# A minibinder against a Corticibacter conjugative element protein

An arginine marked the site. It sat in a target loop just past the end of a helix, offering a charged tip for pairing and a long stem for packing, with a helical face to one side and a strand edge to the other. The target was the TIGR03757 family integrating conjugative element protein of Corticibacter populi, and its partner was a minibinder of 90 residues.

Target sequence: MRKVLTMLLLALAAGAGTGAHAQIIASSQARYQGITHVEVFANSAMPIRAGQAAQRTQLQIFRVDDVQLIEEEINVGVPASEAAAMAHLQRQEAAIRRKYQARIQQASTGMSRAIAYRLSRIPAVVINQKFVLYGITDIDAAADLFQQRQANLQGDGQ

Starting binder: MRRRRRDFDDPKRRIFFRLLFGIPADNLEDDYQEAKKNKPKDLFQEEDENEEKMEKLAKKLEKLLKEKDEDNRIRLLFEIFNGFYDLLKN

Computed backbone of the complex, before any changes:
């Protein structure tokens, strides 16, 4: 079927641009086009709507107040004196590390990154480690705003 | 001794910060230095309102990453967390 293959190649050259363009426009992937990494900085009282970001990007969520919450949880039942508190918690150290270490590492990383990035407030959404949006916790909406801003910069230059 | 929970001498606060120091320090330092190379721009605003205050916190964090004395490390960490929360609390 050599003739069928030849016609397929000609049809691809003639129609490939229109078909691919229409599918890209219709695709929900346009919202996250060019977005590979999303970092969210929030406190634990802020609801975060991850939307499609968890499936379409490398999403990290940092609850920057979680260190204080963990401290409050650990403080329950700990003696007031330093010597008694240390003795009690030395006996519990392995269990405490096992229970909280992942949350502490996440919160410490979040604090370190927020300081390194010079973030001025929360909530903050950092896109591709290069752009930040403040005051938003709906990540699909943040991606939409990012795409709108990028389109304006390309079209107008500011 | 009617100190608020912000008192550094509180044994419970010291234990919490000891848990933080149980995490490998090179992971935190490497992560900080990589993030420092990337200074995200505010998508809709041209200026960082708290940049100088964050710069002071960054200097303390860099000092913490190099500090060998355990009491000084804990004190710096306490100051950094308090300053960070006060700054981002609005």
């Amino acid at each position: 079927m050599r003739k069928v293959l030849t016609m397929l190649l000609l049809a691809l050259a003639a129609g490939a641009g229109t078909g691919a363009h229409a599918q890209i426009i219709a695709s929900s992937q346009a919202r996250y086009q060019g977005i590979t990494h999303v970092e969210v900085f929030a406190n634990s009282a802020m609801p975060i709507r991850a939307g499609q970001a968890a499936q379409r990007t490398q999403l990290q969520i940092f609850r920057v107040d979680d260190v204080q919450l963990i401290e409050e949880e650990i403080n329950v039942g700990v003696p007031a004196s330093e010597a008694a508190a240390m003795a009690h918690l030395q006996r519990q150290e392995a269990a405490i590390r096992r229970k909280y270490q992942a949350r502490i590492q996440q919160a410490s990383t979040g604090m370190s990154r927020a300081i390194a990035y010079r973030l001025s407030r929360i909530p903050a959404v950092v896109i591709n480690q290069k752009f930040v949006l403040y005051g938003i916790t709906d990540i699909d909406a943040a991606a939409d705003l990012f795409q709108q801003r990028q389109a304006n910069l390309q079209g107008d230059g500011q | 001794m009617r100190r608020r929970r912000r008192d550094f001498d509180d044994p419970k606060r010291r234990i919490f910060f000891r848990l933080l120091f149980g995490i490998p320090a090179d992971n935190l330092e490497d992560d900080y230095q990589e993030a420092k190379k990337n200074k995200p721009k505010d998508l809709f605003q041209e200026e960082d309102e708290n940049e100088e205050k964050m710069e002071k916190l960054a200097k303390k964090l860099e000092k913490l990453l190099k500090e060998k004395d355990e009491d000084n490390r804990i004190r710096l960490l306490f100051e950094i967390f308090n300053g960070f929360y006060d700054l981002l609390k609005n």

That arginine, target Arg118, initially paired with binder Glu55. The binder's four helices lay mainly against the target's helices, while a long loop between helices 2 and 3 followed the strand edge.

All structures and binding effects here were computed and would need confirming by experiment. Each variant was built on the best design so far, the template, and its changes were kept only if it was predicted to bind better.

## The helical face and its neighbouring loops

With L20E, I23V and F44V in place, predicted binding was far weaker than for the template. In helix 1, Glu20 still lay against target Ile104, while the loop valines lost a faint contact at position 23 and the packing of Phe44 on target Arg149. A carboxylate beside a hydrophobic side chain was a plausible cost, though it was not tested alone.

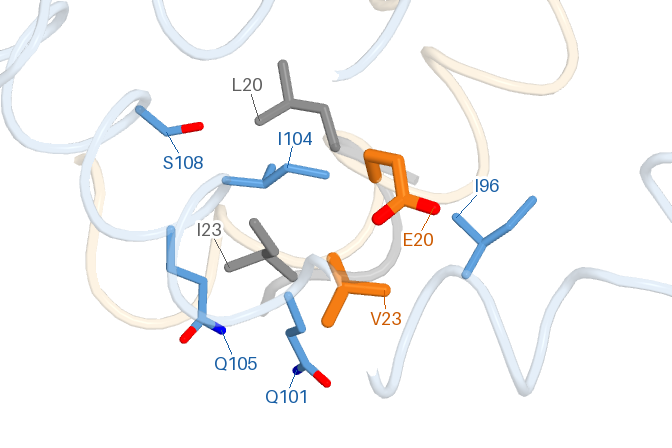
L20E and I23V near target Gln101, Ile104 and Gln105, with old side chains gray, new ones orange and target residues blue. Dashes in these pictures mark polar contacts in a single prediction; some don't hold up in repeat predictions, and the text doesn't count them.

For F44V with Y85F, binding was expected to fall. Val44 again gave up target Arg149. In helix 4, Phe85 stayed against the target but lacked the hydroxyl with which tyrosine had bonded to the backbone of target Val64. Either loss could have been responsible.

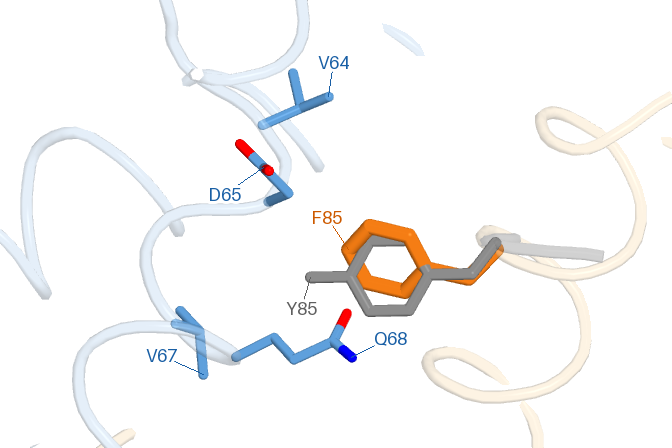
Y85F beside target Val64, Asp65, Val67 and Gln68.

M54W and F81I were evaluated together, and the prediction was neutral. In helix 3, Trp54 kept methionine's contacts with target Ile115 and Arg118 and extended to Leu119 and Ser120. The smaller Ile81 lost target Val67, and binder Asn50 lost its hydrogen bond, so gains and losses may have cancelled.

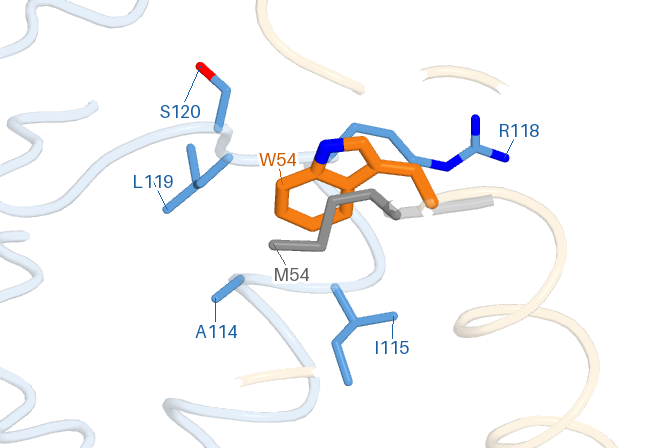
M54W beside target Ile115, Arg118, Leu119 and Ser120.

R18E, Y32K and E51W made for a far worse binder in the calculation. Positions 18 and 51 had only grazed the target, whereas Tyr32 in helix 2 had rested on target Ala116, which lysine scarcely reached. Losing the ring may have mattered, as may the altered charges near target Arg97 and Arg118.

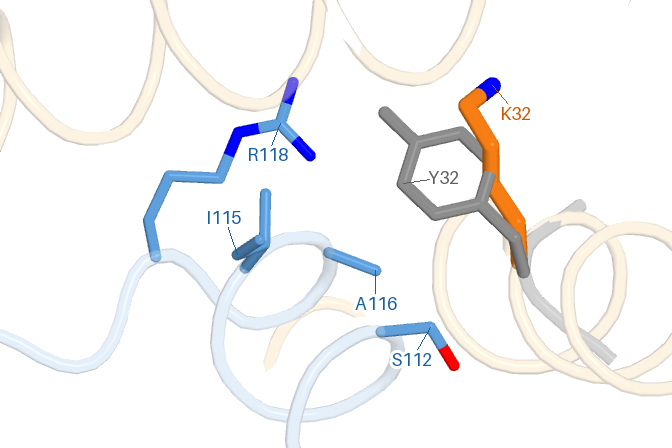
Y32K near target Ser112, Ile115, Ala116 and Arg118.

## The strand edge

The model estimated that K41D with E55W left binding about the same. Binder residue 41 bonded to target Lys130 and Val132 through its backbone, which probably explained its tolerance of a reversed charge. Trp55 replaced the salt bridge to target Arg118 with packing.

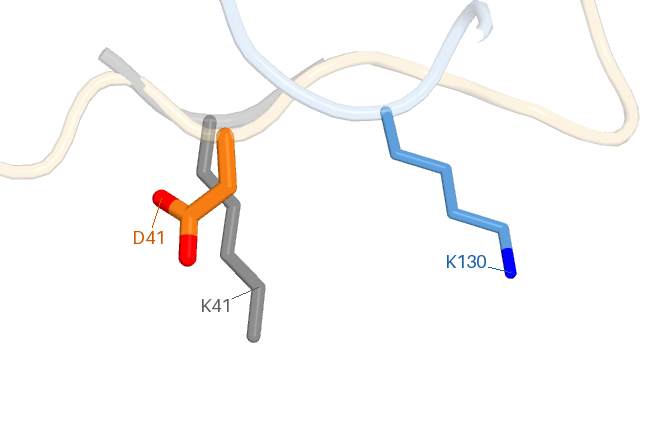
K41D beside target Lys130.

P40F and L88I yielded a binder predicted to match the template. Phe40 retained proline's contacts with target Tyr117, Val126, Lys130 and Phe131 and spread onto their neighbours. In helix 4, residue 88 moved from target Ser120 and Arg121 to Val64 and Ile122. The broader hydrophobic contact brought no net gain.

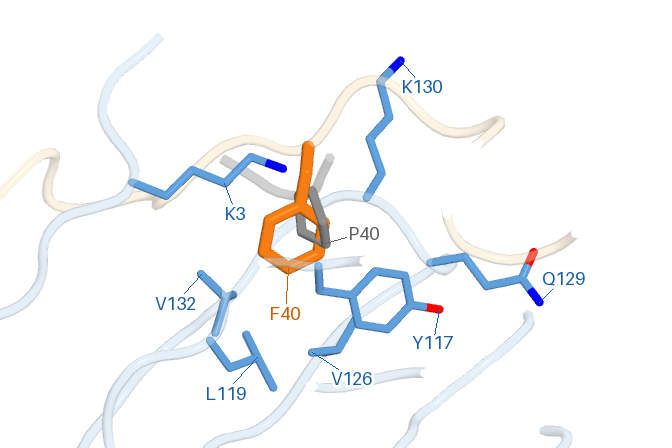
P40F among target Tyr117, Leu119, Val126, Lys130 and Val132.

## Helix 1 and the central contacts

With I15F and E46G in place, predicted binding was stronger, and this variant became the template. In helix 1, Ile15 had touched target Met86 and Leu89; phenylalanine lay against Leu89 and Glu93, while binder Pro11 took up target Met86 and binder Leu19 reached target Arg97. The larger ring may have seated the helix better. Position 46 made no lasting contact, but glycine could have eased the loop's conformation.

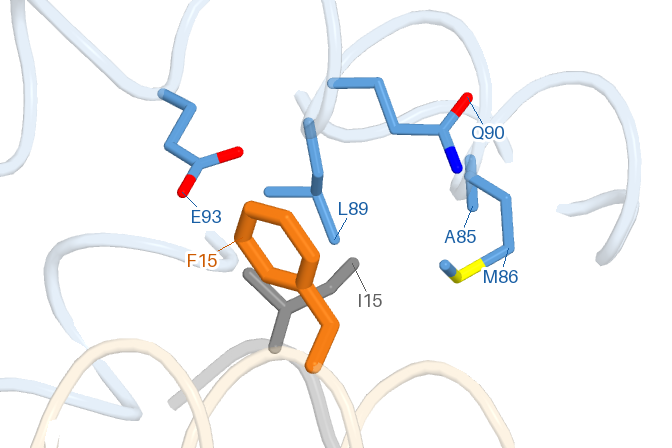
I15F beside target Met86, Leu89 and Glu93.

For K36R, P40Y and E55Y, binding was expected to fall. Arg36 brought positive charge close to target Arg118 as Tyr55 gave up the salt bridge to it, and Tyr40 lost nearly all of proline's packing. Since other aromatic residues had been tolerated at 40 and 55, the tyrosine hydroxyls or the combination of changes seemed likelier causes than size alone.

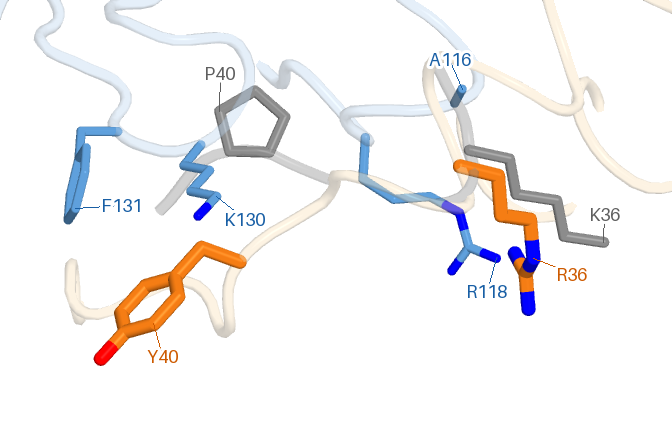
P40Y and K36R near target Ala116, Arg118, Lys130 and Phe131, with the old binder laid onto the new pose.

L57Y and F81M were assessed together, and the computed effect was neutral. In helix 3, Tyr57 only brushed target Ile115, where leucine had packed. Met81 preserved the contacts with target Val67 and Met111, suggesting that a nonpolar chain could stand in for the ring.

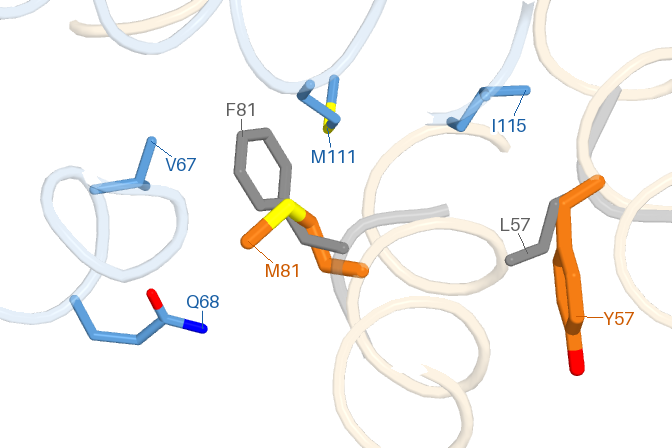
F81M and L57Y near target Val67, Met111 and Ile115.

R2S, F15W and L28I made for an essentially unchanged binder in the prediction. Trp15 added target Ile74, Met86 and Ile96 to phenylalanine's contacts and hydrogen-bonded to Glu93, while positions 2 and 28 had little or no contact before or after. The contacts did not explain why the extra reach went unrewarded.

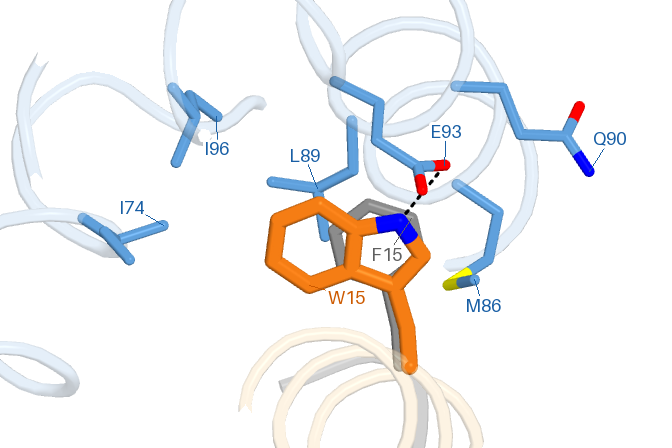
F15W among target Ile74, Met86, Leu89, Glu93 and Ile96.

The model estimated that L20M with D42E diminished binding. Met20 kept target Ile104 and added Val67, and in the long loop Glu42 kept aspartate's salt bridge to target Arg121 and its packing on Tyr134. These contacts offered no clear cause, although longer, more flexible side chains generally cost more to immobilize.

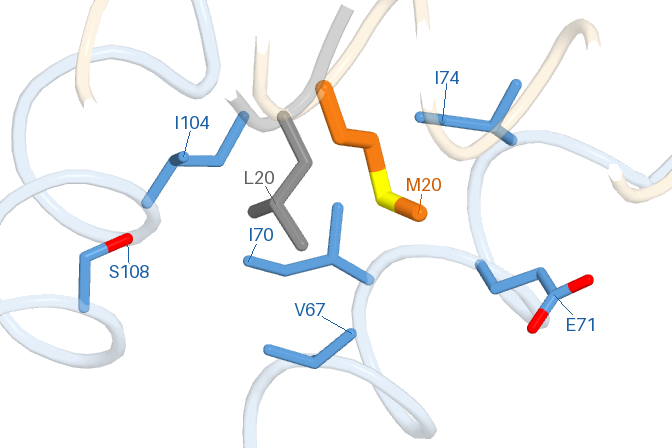
L20M near target Val67, Ile70 and Ile104.

## The long loop and the first two helices

F44Q, Q45G and L61M yielded a binder computed to be equivalent to the template. Gln44 traded phenylalanine's contact with target Leu145 for packing on Leu133 and a hydrogen bond to the Tyr134 backbone, so a ring appeared dispensable there. Position 45 stayed clear of the target, and Met61 covered target Ser112 and Ile115 as leucine had.

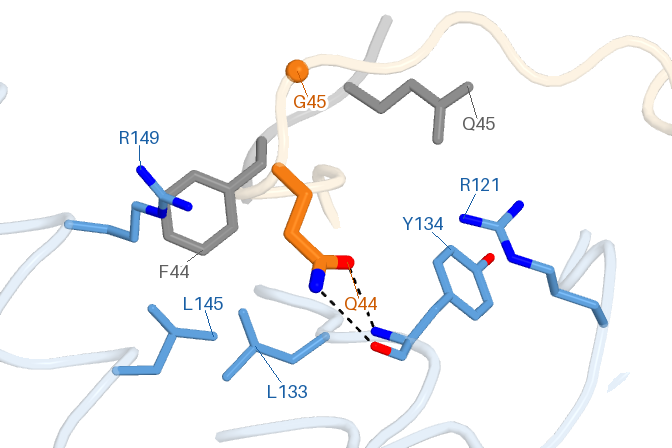
F44Q and Q45G near target Leu133, Tyr134, Leu145 and Arg149.

With R13Y, Y32S and A35F in place, predicted binding was weaker. Tyr13 touched target Glu71 but could not keep arginine's salt bridge. In helix 2, Ser32 lost target Ala116, and the bulky Phe35 settled on target Ser112 and Ala116 instead of alanine's partner, Tyr117. The pair may have disturbed the seating of that helix.

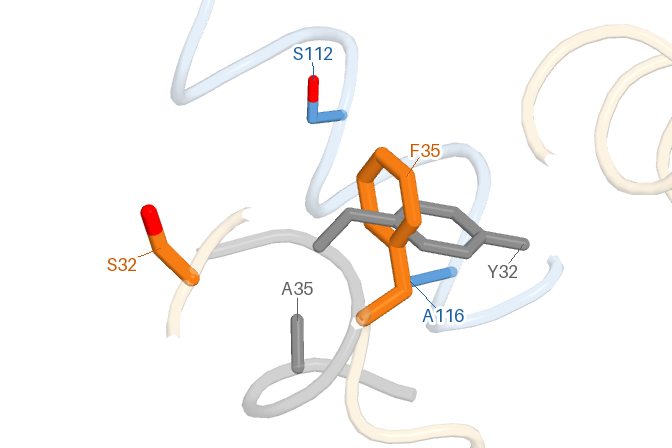
A35F and Y32S near target Ser112 and Ala116, with the old binder laid onto the new pose.

For R13M, F16N and N38D, binding was expected to hold. Met13 also lacked the bridge to target Glu71, which pointed to helix 2 as the previous variant's difficulty. Asn16 exchanged packing on target Val67 and Ile70 for a hydrogen bond to Asn75, while Asp38 in the loop lost its bond to target Gln129.

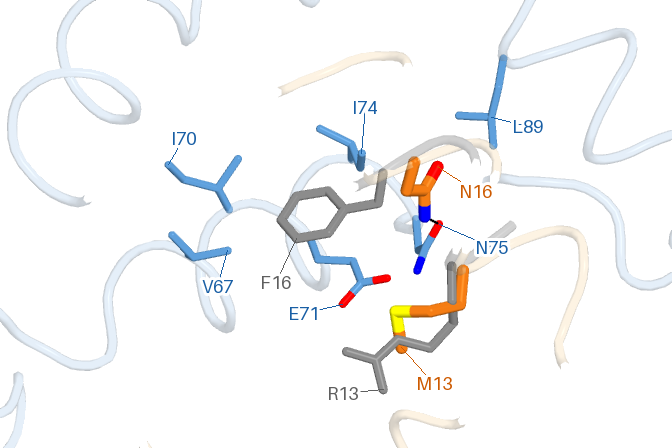
F16N and R13M near target Ile70, Glu71, Ile74 and Asn75.

D10I and Q45H were evaluated, and the prediction was neutral. Neither loop position had held a steady contact, and afterwards Ile10 merely skimmed target Glu82. Both probably lay too far out to matter.

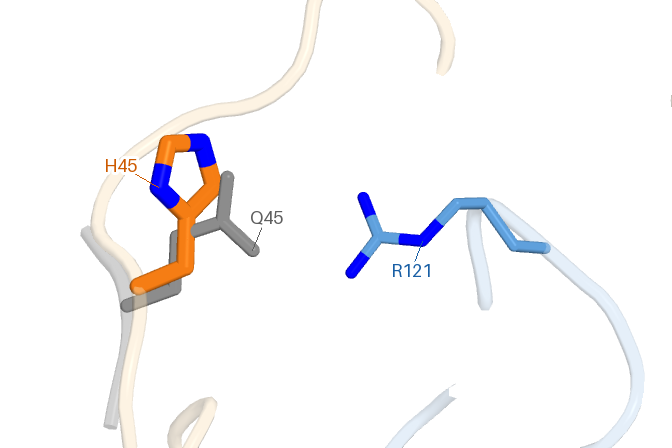
Q45H near target Arg121.

K39W, P40Q and D48N made for a worse binder in the model. Trp39 removed a positive charge near target Arg118 and bonded to the backbone of target Tyr117. Gln40 gained a backbone bond to target Lys130 but lost Tyr117 and Val126, and Asn48 lost a hydrogen bond to target Ser120. The new bonds apparently did not repay these losses.

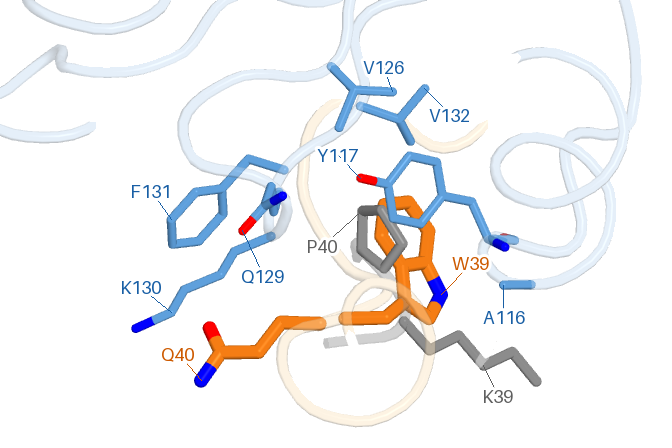
P40Q and K39W among target Tyr117, Val126, Lys130, Phe131 and Val132.

## The helix end beside target Arg118

The model estimated that R6L, I23E and A58Q boosted binding, and this variant became the template. Where Ala58 in helix 3 had hardly reached the target, glutamine packed against target Ile115 and Arg118 and hydrogen-bonded to Arg118 and the backbones of Ile115 and Ala116. An amide suits the exposed backbone at a helix end. Position 6 remained out of contact, and Glu23 gave up packing on target Gln101, Ile104 and Gln105. Gln58 was thus the likeliest contributor, although helix 1 contacts also shifted and no variant isolated it.

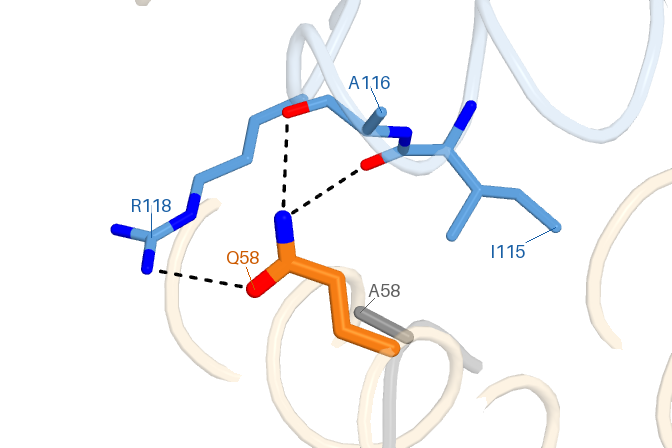
A58Q beside target Ile115, Ala116 and Arg118.

F17L and A35P yielded a binder predicted to be far looser. Leu17 lost only a marginal contact with target Val67. Pro35 gained a backbone hydrogen bond to target Arg118 but left Tyr117, and contacts shifted along binder helices 1 and 2. Proline lacks the amide hydrogen that a helix uses, so it may have distorted helix 2.

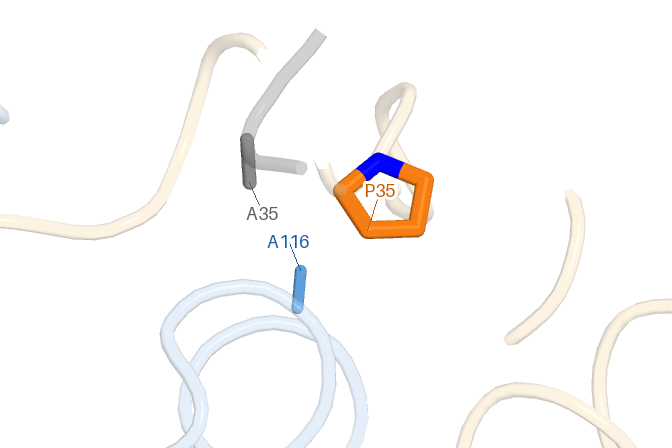
A35P near target Ala116, with the old binder laid onto the new pose.

## The interface as a whole

The best design carried I15F and E46G together with R6L, I23E and A58Q. It was predicted to bind better than the starting design, and its interface was modelled with confidence.

Final binder: MRRRRLDFDDPKRRFFFRLLFGEPADNLEDDYQEAKKNKPKDLFQGEDENEEKMEKLQKKLEKLLKEKDEDNRIRLLFEIFNGFYDLLKN

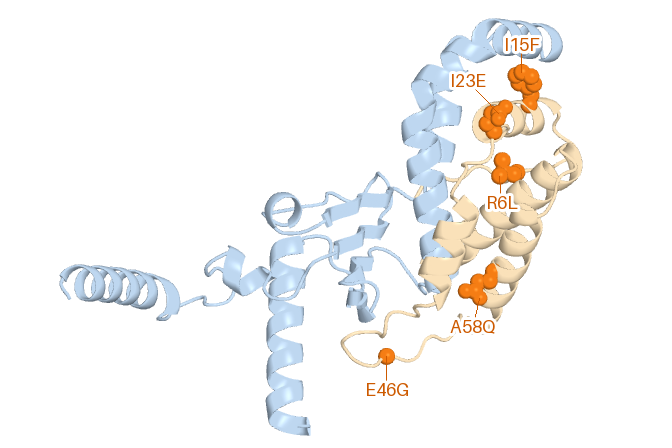
The whole final complex, with the target pale blue, the binder pale orange and side chains that differ from the start as orange spheres.

On the helical face, the predictions favored an aromatic residue at binder position 15 against target Leu89, leucine at 20 against target Ile104, and a nonpolar side chain at 81 against target Met111. Designs keeping binder Tyr85, with its bond to the target backbone, were also preferred. At the helix end, the favored arrangement placed binder Gln58 by target Arg118, binder Tyr32 on target Ala116, and the small binder Ala35 on target Tyr117.

Along the strand edge, the modelled interface rested on backbone bonds from binder positions 41 and 43 and on proline or phenylalanine at 40. Binder Leu43 and Phe84 packed extensively but were never varied.

Because changes always came in groups, these preferences remained inferences. The predictions disfavored variants with a more polar residue at binder position 40, glutamate or methionine at 20, valine at 44, no ring at 32, or bulk or proline at 35. Extra contact alone was often neutral, and the favored designs kept the seating of helix 2 and the strand pairing intact while adding an aromatic ring on nonpolar surface or an amide beside exposed backbone.